Client: The target is a thymidylate kinase-like domain-containing protein from the DPANN group.

Target sequence: MKVIEFMGMPRAGKSTQFELVETVLSYAKKKKVRCLYEAVRNCPLDRKDRFQYNSWSLHHTINRLMEARMQDVDYILVERGIWDHAAFSIALYFDGKISKQQYLAQRRYCKGFGFLEDTVLAFFIDPETSVEREQKYHNQQGIVTNINFLSYLFEAYKRTIKKVEQKICIIDSSKPLEENTEEIFSHIEQL

Starting binder, 88 residues: MFEDLQELKKQVKKLAKNSKLSSTHKELLEVIIEIAEAMQKEIKREDKEDFENLSPDEKRERRRRRGRRRRLIRVLFRIVFWIASQVR

The two are predicted to dock like this:
Amino acid sequence: MKVIEFMGMPRAGKSTQFELVETVLSYAKKKKVRCLYEAVRNCPLDRKDRFQYNSWSLHHTINRLMEARMQDVDYILVERGIWDHAAFSIALYFDGKISKQQYLAQRRYCKGFGFLEDTVLAFFIDPETSVEREQKYHNQQGIVTNINFLSYLFEAYKRTIKKVEQKICIIDSSKPLEENTEEIFSHIEQL
Amino acid sequence: MFEDLQELKKQVKKLAKNSKLSSTHKELLEVIIEIAEAMQKEIKREDKEDFENLSPDEKRERRRRRGRRRRLIRVLFRIVFWIASQVR
């Protein structure tokens, strides 16, 4: 069983690659695949308390990973997993929304559960391009459009990839989708 | 949607005859054929279902699955045409 996290910037092509990887593994490779989609919108807590909100999301993700690992499947694909939550805690700290103590606690906690994942696909796009793509898509879905927070998030991902203990594939989403697809499948084949 | 997948397979088989294909490109084309055939089989199964007798959750899941399939077919065509441009 291999657990693959998809983390990275908003509008960096993460969802398209997630669907493509799932499709290749299940249809062409005849593998049993479990997908854990992002579910933060189901959080019952007040979004004003950013530490509690991010903690709930992290605990929910960890619980779903532990439960999914009990299943007879070949792959678990995680949309925004443990390492993405570590990156968000850094970005929230940079943005002044959580304390240093809260950020350090969440970082330590995420590291303790990193063993639940085998690899991370980290999707990068510059904050300006992320805003441009989000504004084009904005009328259909609500999402982060604050350029300052996206800049914090970009820096947070750069720091987080240096701390990931699992194998990592860094994807530059300014490159053609097709080129990135080839790189991702080469990485998965080597797991 | 079934006919789009048939056209996709036709384009892949035509391209697979190109002697300049790398082993990586050849493997991708084989994977695309497998995906297209699996999706066609899935569509045939769905066409035999009595949609009106599905539960609300089953109807929603079928709609999501069909929407995802349409998006992926477009991506698969892009990959095939990209490979074709690399070996021209």

Structures and outcomes here are all computed: a modelled interface score, not a laboratory measurement, stands behind every effect on binding we discuss. The first variant is I79M, in the binder's helix 3. What does I79 touch, and what does the change do?

Consultant: The starting design is the running best here, and the model has no placement for it on the target that it trusts, so no contacts can be listed for I79. The variant scores below the running best and is not carried forward. M79 has no reliable contacts either. Both side chains are greasy, so lost hydrophobicity is not an obvious cause, and the contacts leave the result unexplained.

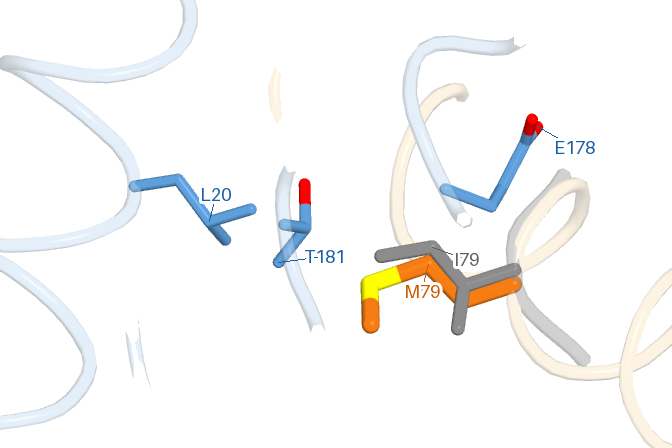
Close-up of I79M, with the old side chain in gray, the new one in orange and the target's L20, E178 and T181 in blue. Throughout, dashed lines are the polar contacts of just the one model drawn; a bond that most other predictions lack is treated as absent in the text.

Client: Next is I35Y, in helix 2 of the same starting design. It replaces an aliphatic side chain with a larger aromatic one that carries a hydroxyl.

Consultant: I35 has no dependable contacts to compare. The change is predicted to be deleterious, so the starting design stays the running best. The variant also lacks a trusted placement. Tyrosine's extra bulk and polarity may suit this position less well than isoleucine, but no contact confirms that.

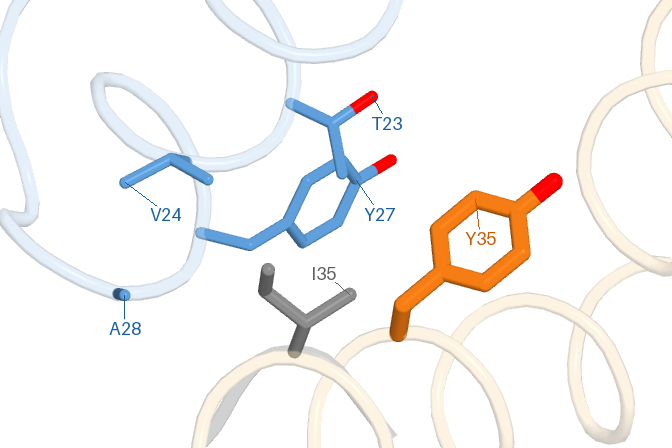
Close-up of I35Y, with the target's T23, V24, Y27 and A28.

Client: Then two changes together: A38I in helix 2, which adds bulk, and R78N in helix 3, which removes a positive charge.

Consultant: Neither old residue has a contact the model is sure of. The pair ranks lower than the running best and is dropped. Still no placement emerges, and the two effects can't be separated. Losing arginine's charge is one possible cause, the bulkier residue at 38 another.

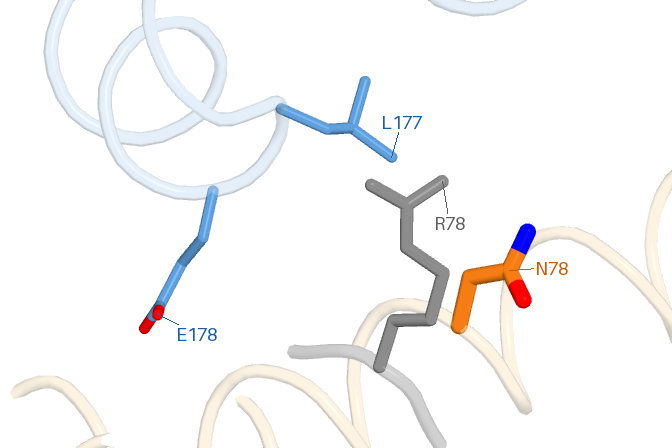
Close-up of R78N, with the target's L177 and E178.

Client: What about M39I with E42Q, both in helix 2? One swaps a flexible greasy side chain for a branched one, and the other neutralizes an acid.

Consultant: With the starting design unplaced, the contacts of M39 and E42 are unknown. The modelled interface deteriorates, and neither change is kept. The variant is as poorly placed as its parent, so nothing shows which change matters more.

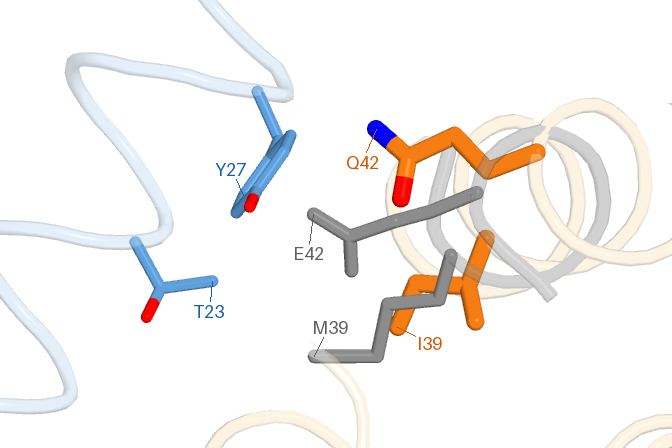
Close-up of M39I and E42Q, with the target's T23 and Y27.

Client: Back to position 79 in helix 3, now with I79N, a polar side chain in place of a greasy one.

Consultant: Again there is no reliable contact for I79. The variant is a poorer predicted binder than the running best, which remains the starting design. N79 gains no trusted contact. Asparagine gives up isoleucine's hydrophobic surface, which may contribute, though I79M kept a greasy side chain and also fell short.

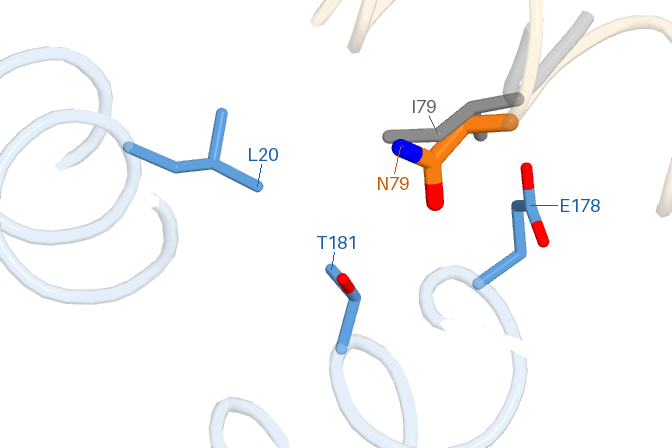
Close-up of I79N, with the target's L20, E178 and T181.

Client: Another pair in helix 3: V75I, which adds a little bulk, and R78L, which trades a charged side chain for a greasy one.

Consultant: V75 and R78 start without dependable contacts. Together the changes score below the running best, so both are discarded. No confident placement appears. As with R78N, a positive charge disappears from position 78, which may be part of the cause, but V75I came along with it.

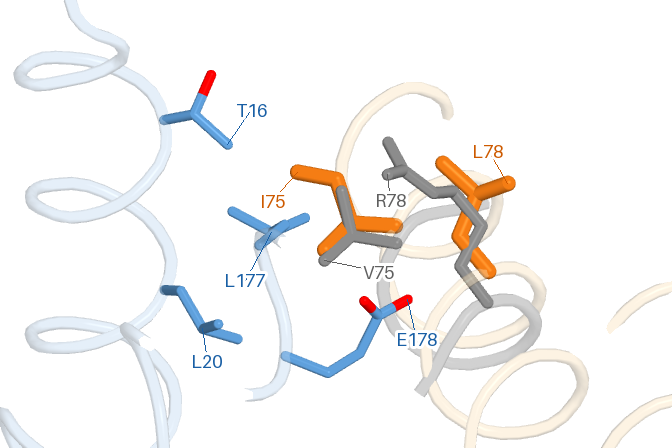
Close-up of V75I and R78L, with the target's T16, L20, L177 and E178.

Client: H25Y, in helix 2, exchanges one aromatic ring for a larger one.

Consultant: The model can't say with confidence what H25 touches. The change is predicted to be deleterious and goes no further. Y25 has no trusted contacts either. Both residues are aromatic and can hydrogen-bond, so simple chemistry doesn't settle the matter.

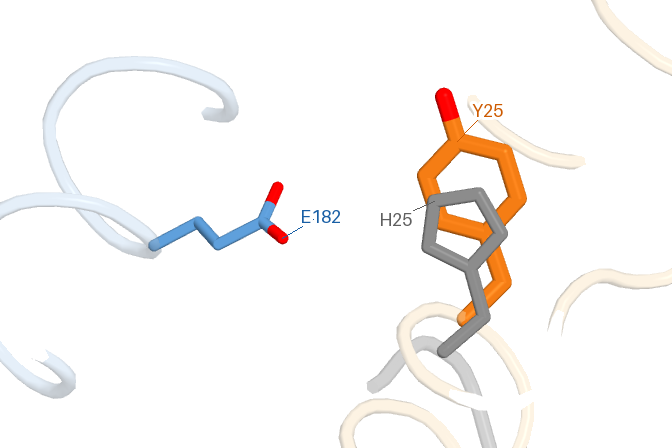
Close-up of H25Y, with the target's E182.

Client: M39I returns, this time with E42I, so helix 2 carries two isoleucines where it had a methionine and an acid.

Consultant: The old contacts are as uncertain as before. This variant, too, ranks lower than the running best, and the starting design stands. The new residues have no reliable contacts. Both pairs containing M39I have now lost, but each also removed the charge of E42, so M39I can't be judged alone.

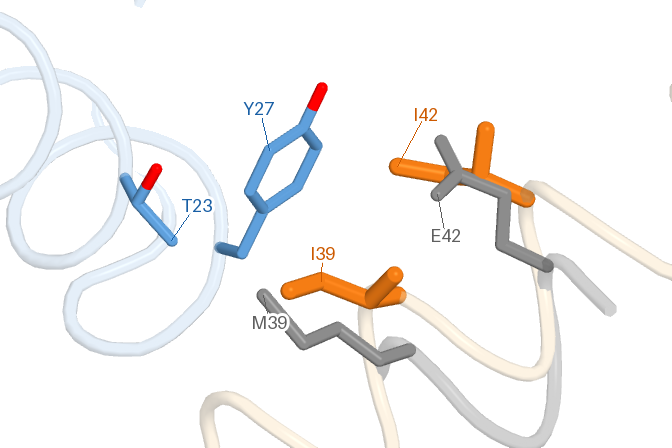
Close-up of M39I and E42I, with the target's T23 and Y27.

Client: R78Q, in helix 3, comes without a partner. It keeps a fairly long polar side chain but removes the charge.

Consultant: R78 has no confident contact in the running best. The modelled interface deteriorates, and the change is rejected. Q78 has no trusted contact to report. Because this change stands alone, it supports the idea that arginine's positive charge is useful here.

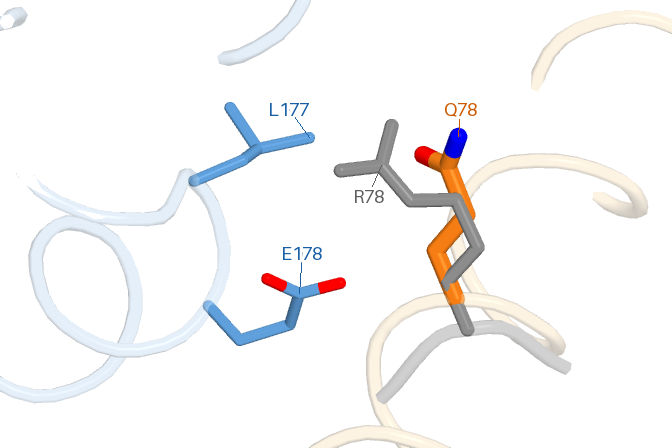
Close-up of R78Q, with the target's L177 and E178.

Client: At position 39 in helix 2, M39F replaces the methionine with an aromatic ring.

Consultant: M39 has no dependable contacts beforehand. The variant ranks far higher than the starting design and becomes the running best. The model now places the binder with confidence, and F39 lies against the target's T23 and Y27. An aromatic side chain beside a tyrosine is a plausible reason for the gain.

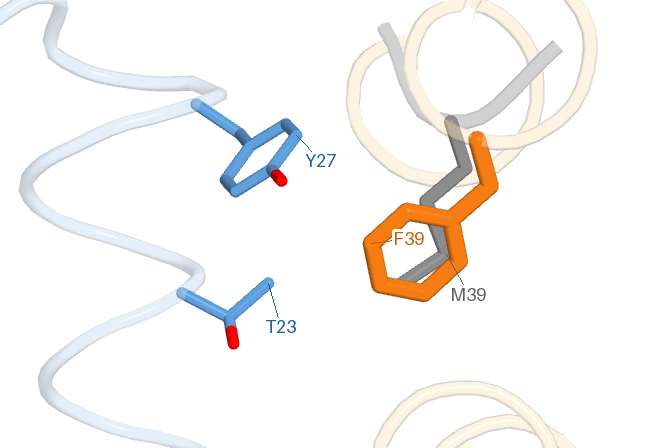
Close-up of M39F, with the target's T23 and Y27.

Client: With F39 in place, E42M is next. In helix 2, E42 touches the target's Y27 and shares a hydrogen bond with it.

Consultant: This is a poorer predicted binder, so E42 stays. M42 still touches Y27 but no longer hydrogen-bonds to it. Elsewhere, the binder's E27 loses its salt bridge with the target's K29. Methionine can't replace glutamate's polar interaction, which probably accounts for some of the drop.

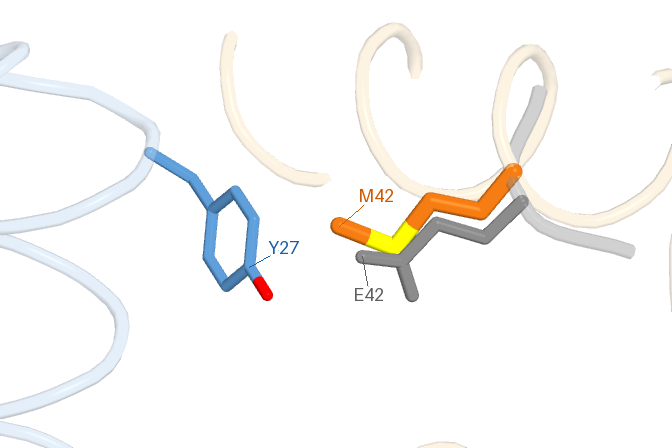
Close-up of E42M, with the target's Y27.

Client: A38M, also in helix 2, puts a long, flexible side chain where a small alanine rests against the target's Y27.

Consultant: The change is predicted to be neutral, so it does not replace the running best. M38 keeps the contact with Y27, while the binder's E34 loses a salt bridge with the target's K30. The extra greasy surface brings no clear predicted benefit.

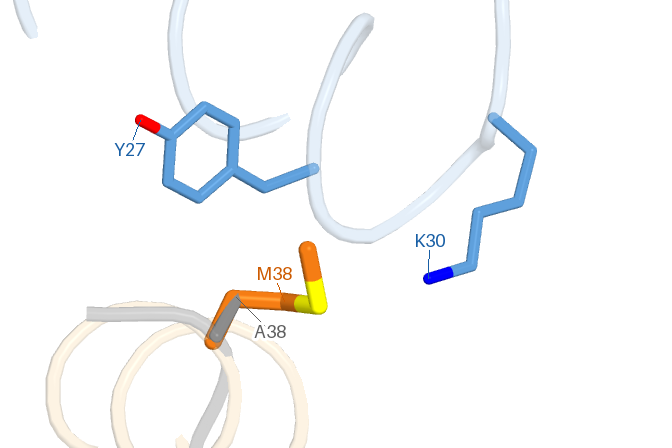
Close-up of A38M, with the target's Y27 and K30.

Client: E42I now gets tested by itself. E42 still has its contact and hydrogen bond with the target's Y27.

Consultant: It scores below the running best, and glutamate is retained. I42 remains against Y27, but the hydrogen bond is gone. That matches E42M: a greasy side chain keeps the touch and loses the polar partner.

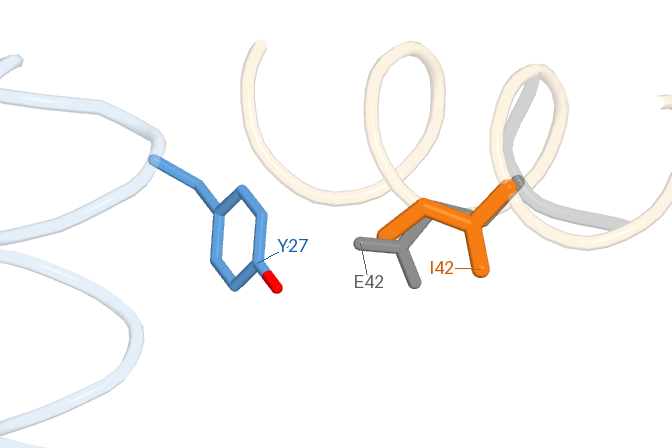
Close-up of E42I, with the target's Y27.

Client: In helix 3, W82 lies against three acidic target residues, E178, E179 and E182. The variant is W82Y, a smaller aromatic with a hydroxyl.

Consultant: The modelled interface improves by a wide margin, and Y82 joins F39 in the new running best. Y82 keeps its contact with E178 and E179 and hydrogen-bonds to E182. Binder residues E27, L28 and V31 now reach the target's F185, though E34 loses its salt bridge with K30. Tyrosine's polar hydroxyl probably suits this acidic stretch.

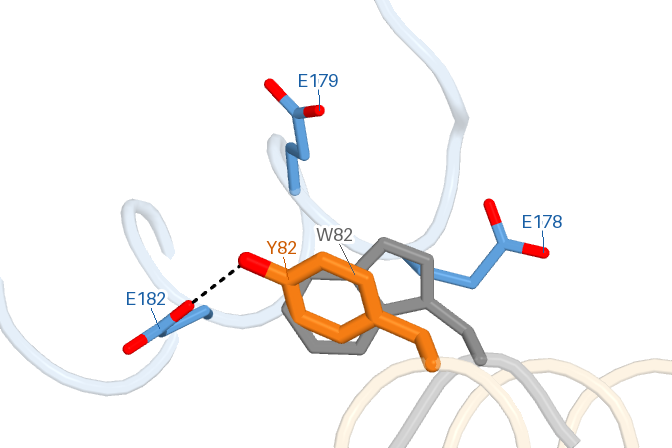
Close-up of W82Y, with the target's E178, E179 and E182.

Client: Two changes in helix 2 follow: E27S and E34R. E27 touches the target's F185 but sits near E189, which has the same charge, and E34 touches A28.

Consultant: The pair ranks higher than the running best and is carried forward. S27 still meets F185, R34 still meets A28, and the binder's R68 gains a contact with the target's E19. Removing the negative charge near E189 may ease a repulsion, but the two changes were not tested apart.

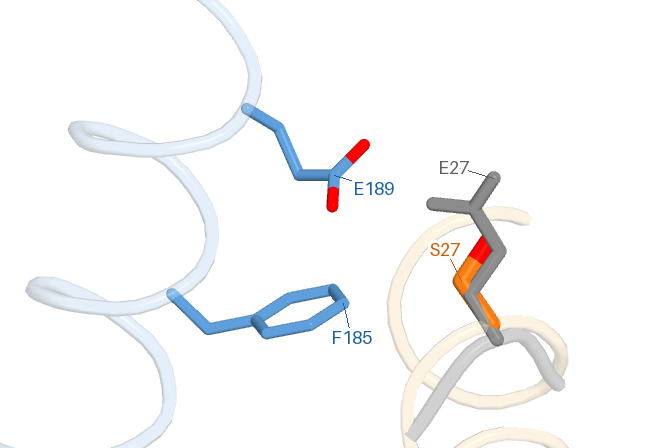
Close-up of E27S, with the target's F185 and E189.

Client: Position 34 comes up again with R34V, which puts a shorter, uncharged side chain in helix 2 where R34 touches the target's A28.

Consultant: The variant is predicted to be strongly deleterious, and R34 is kept. V34 still touches A28, yet S27, L28 and V31 all lose their contacts with F185. The damage shows up away from the changed residue, and the local contacts don't explain why.

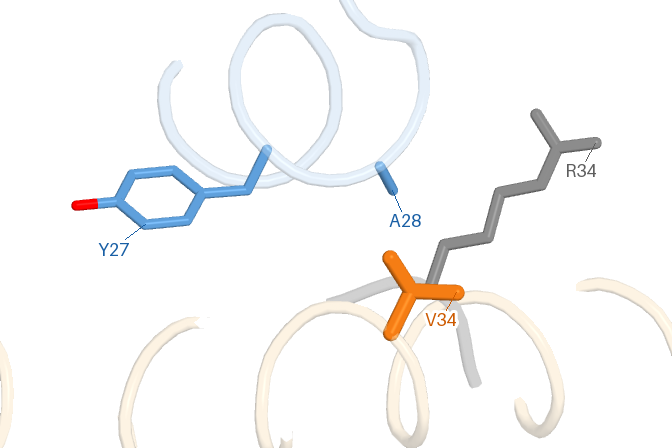
Close-up of R34V, with the target's Y27 and A28.

Client: L72M, in helix 3, swaps one greasy side chain for another. L72 touches the target's E19, L20 and T23.

Consultant: It scores level with the running best, so leucine stays. M72 keeps all three contacts, which fits the similar character of the two side chains. Y82 does lose its hydrogen bond to E182, without a clear predicted cost.

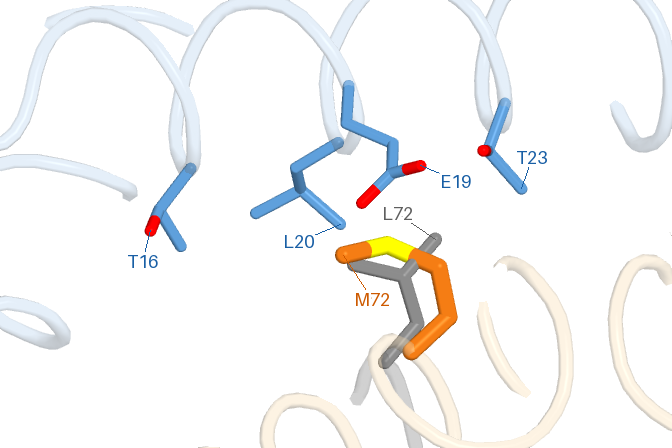
Close-up of L72M, with the target's T16, E19, L20 and T23.

Client: Finally, R78G and I79G together in helix 3. R78 touches the target's L177 and E178 and forms a salt bridge with E178, while I79 touches T181.

Consultant: The pair ranks far below the running best and is rejected. Each glycine has only marginal contact with E178. H25 also loses its hydrogen bond to E182, and S27 and L28 lose F185. Glycine has no side chain to supply either the charge or the greasy surface, though the pair can't show which loss matters more.

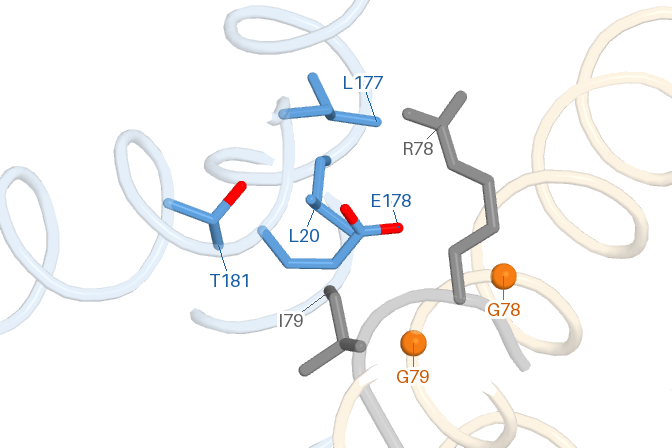
Close-up of R78G and I79G, with the target's L20, L177, E178 and T181.

Client: Which design is best overall?

Consultant: The one carrying M39F, W82Y, E27S and E34R. It ranks far above the starting design, and its modelled interface is confident.

Final binder sequence: MFEDLQELKKQVKKLAKNSKLSSTHKSLLEVIIRIAEAFQKEIKREDKEDFENLSPDEKRERRRRRGRRRRLIRVLFRIVFYIASQVR

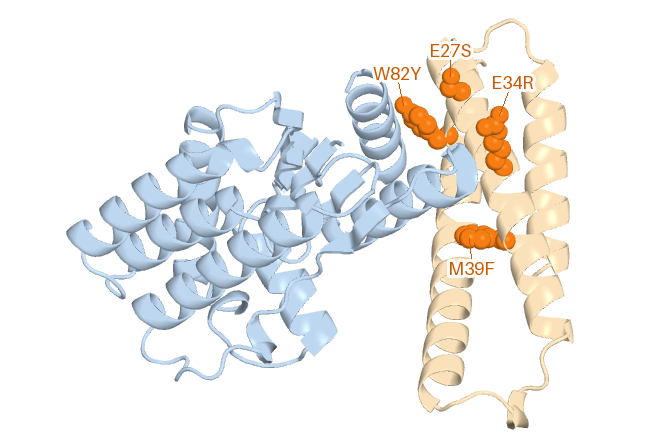
The whole final complex, with the target in pale blue, the binder in pale orange and the side chains that differ from the start as orange spheres.

Client: So what does this target want from a binder?

Consultant: The predictions favor two binder helices, 2 and 3, laid against the target's helical surface.

In helix 2, they favor an aromatic phenylalanine at 39, against T23 and Y27, and a glutamate at 42 that hydrogen-bonds to Y27. Methionine or isoleucine at 42 keeps the touch but scores worse. Position 38 accepts alanine or methionine about equally; isoleucine was tried only alongside R78N. Isoleucine at 35, near T23 and V24, is preferred to tyrosine, and histidine at 25, which hydrogen-bonds to E182, is also preferred to tyrosine. L28 and V31 offer greasy contacts to F185, but neither was varied.

In helix 3, arginine belongs at 78, where it pairs with E178. Every replacement lost, including glutamine on its own. Isoleucine at 79, against T181, outranks methionine and asparagine. Leucine and methionine are interchangeable at 72, and tyrosine is strongly preferred to tryptophan at 82, beside E178, E179 and E182. R68 and R71 form salt bridges with E22 and E19, though neither was tested.

Serine at 27 and arginine at 34 improved the design as a pair, so their separate shares are unknown, but valine at 34 is clearly disfavored. What to avoid, then, is stripping the charge from 78, the hydrogen-bonding group from 42 or the side chains from 78 and 79 together. More tentatively, avoid placing an acid near E189.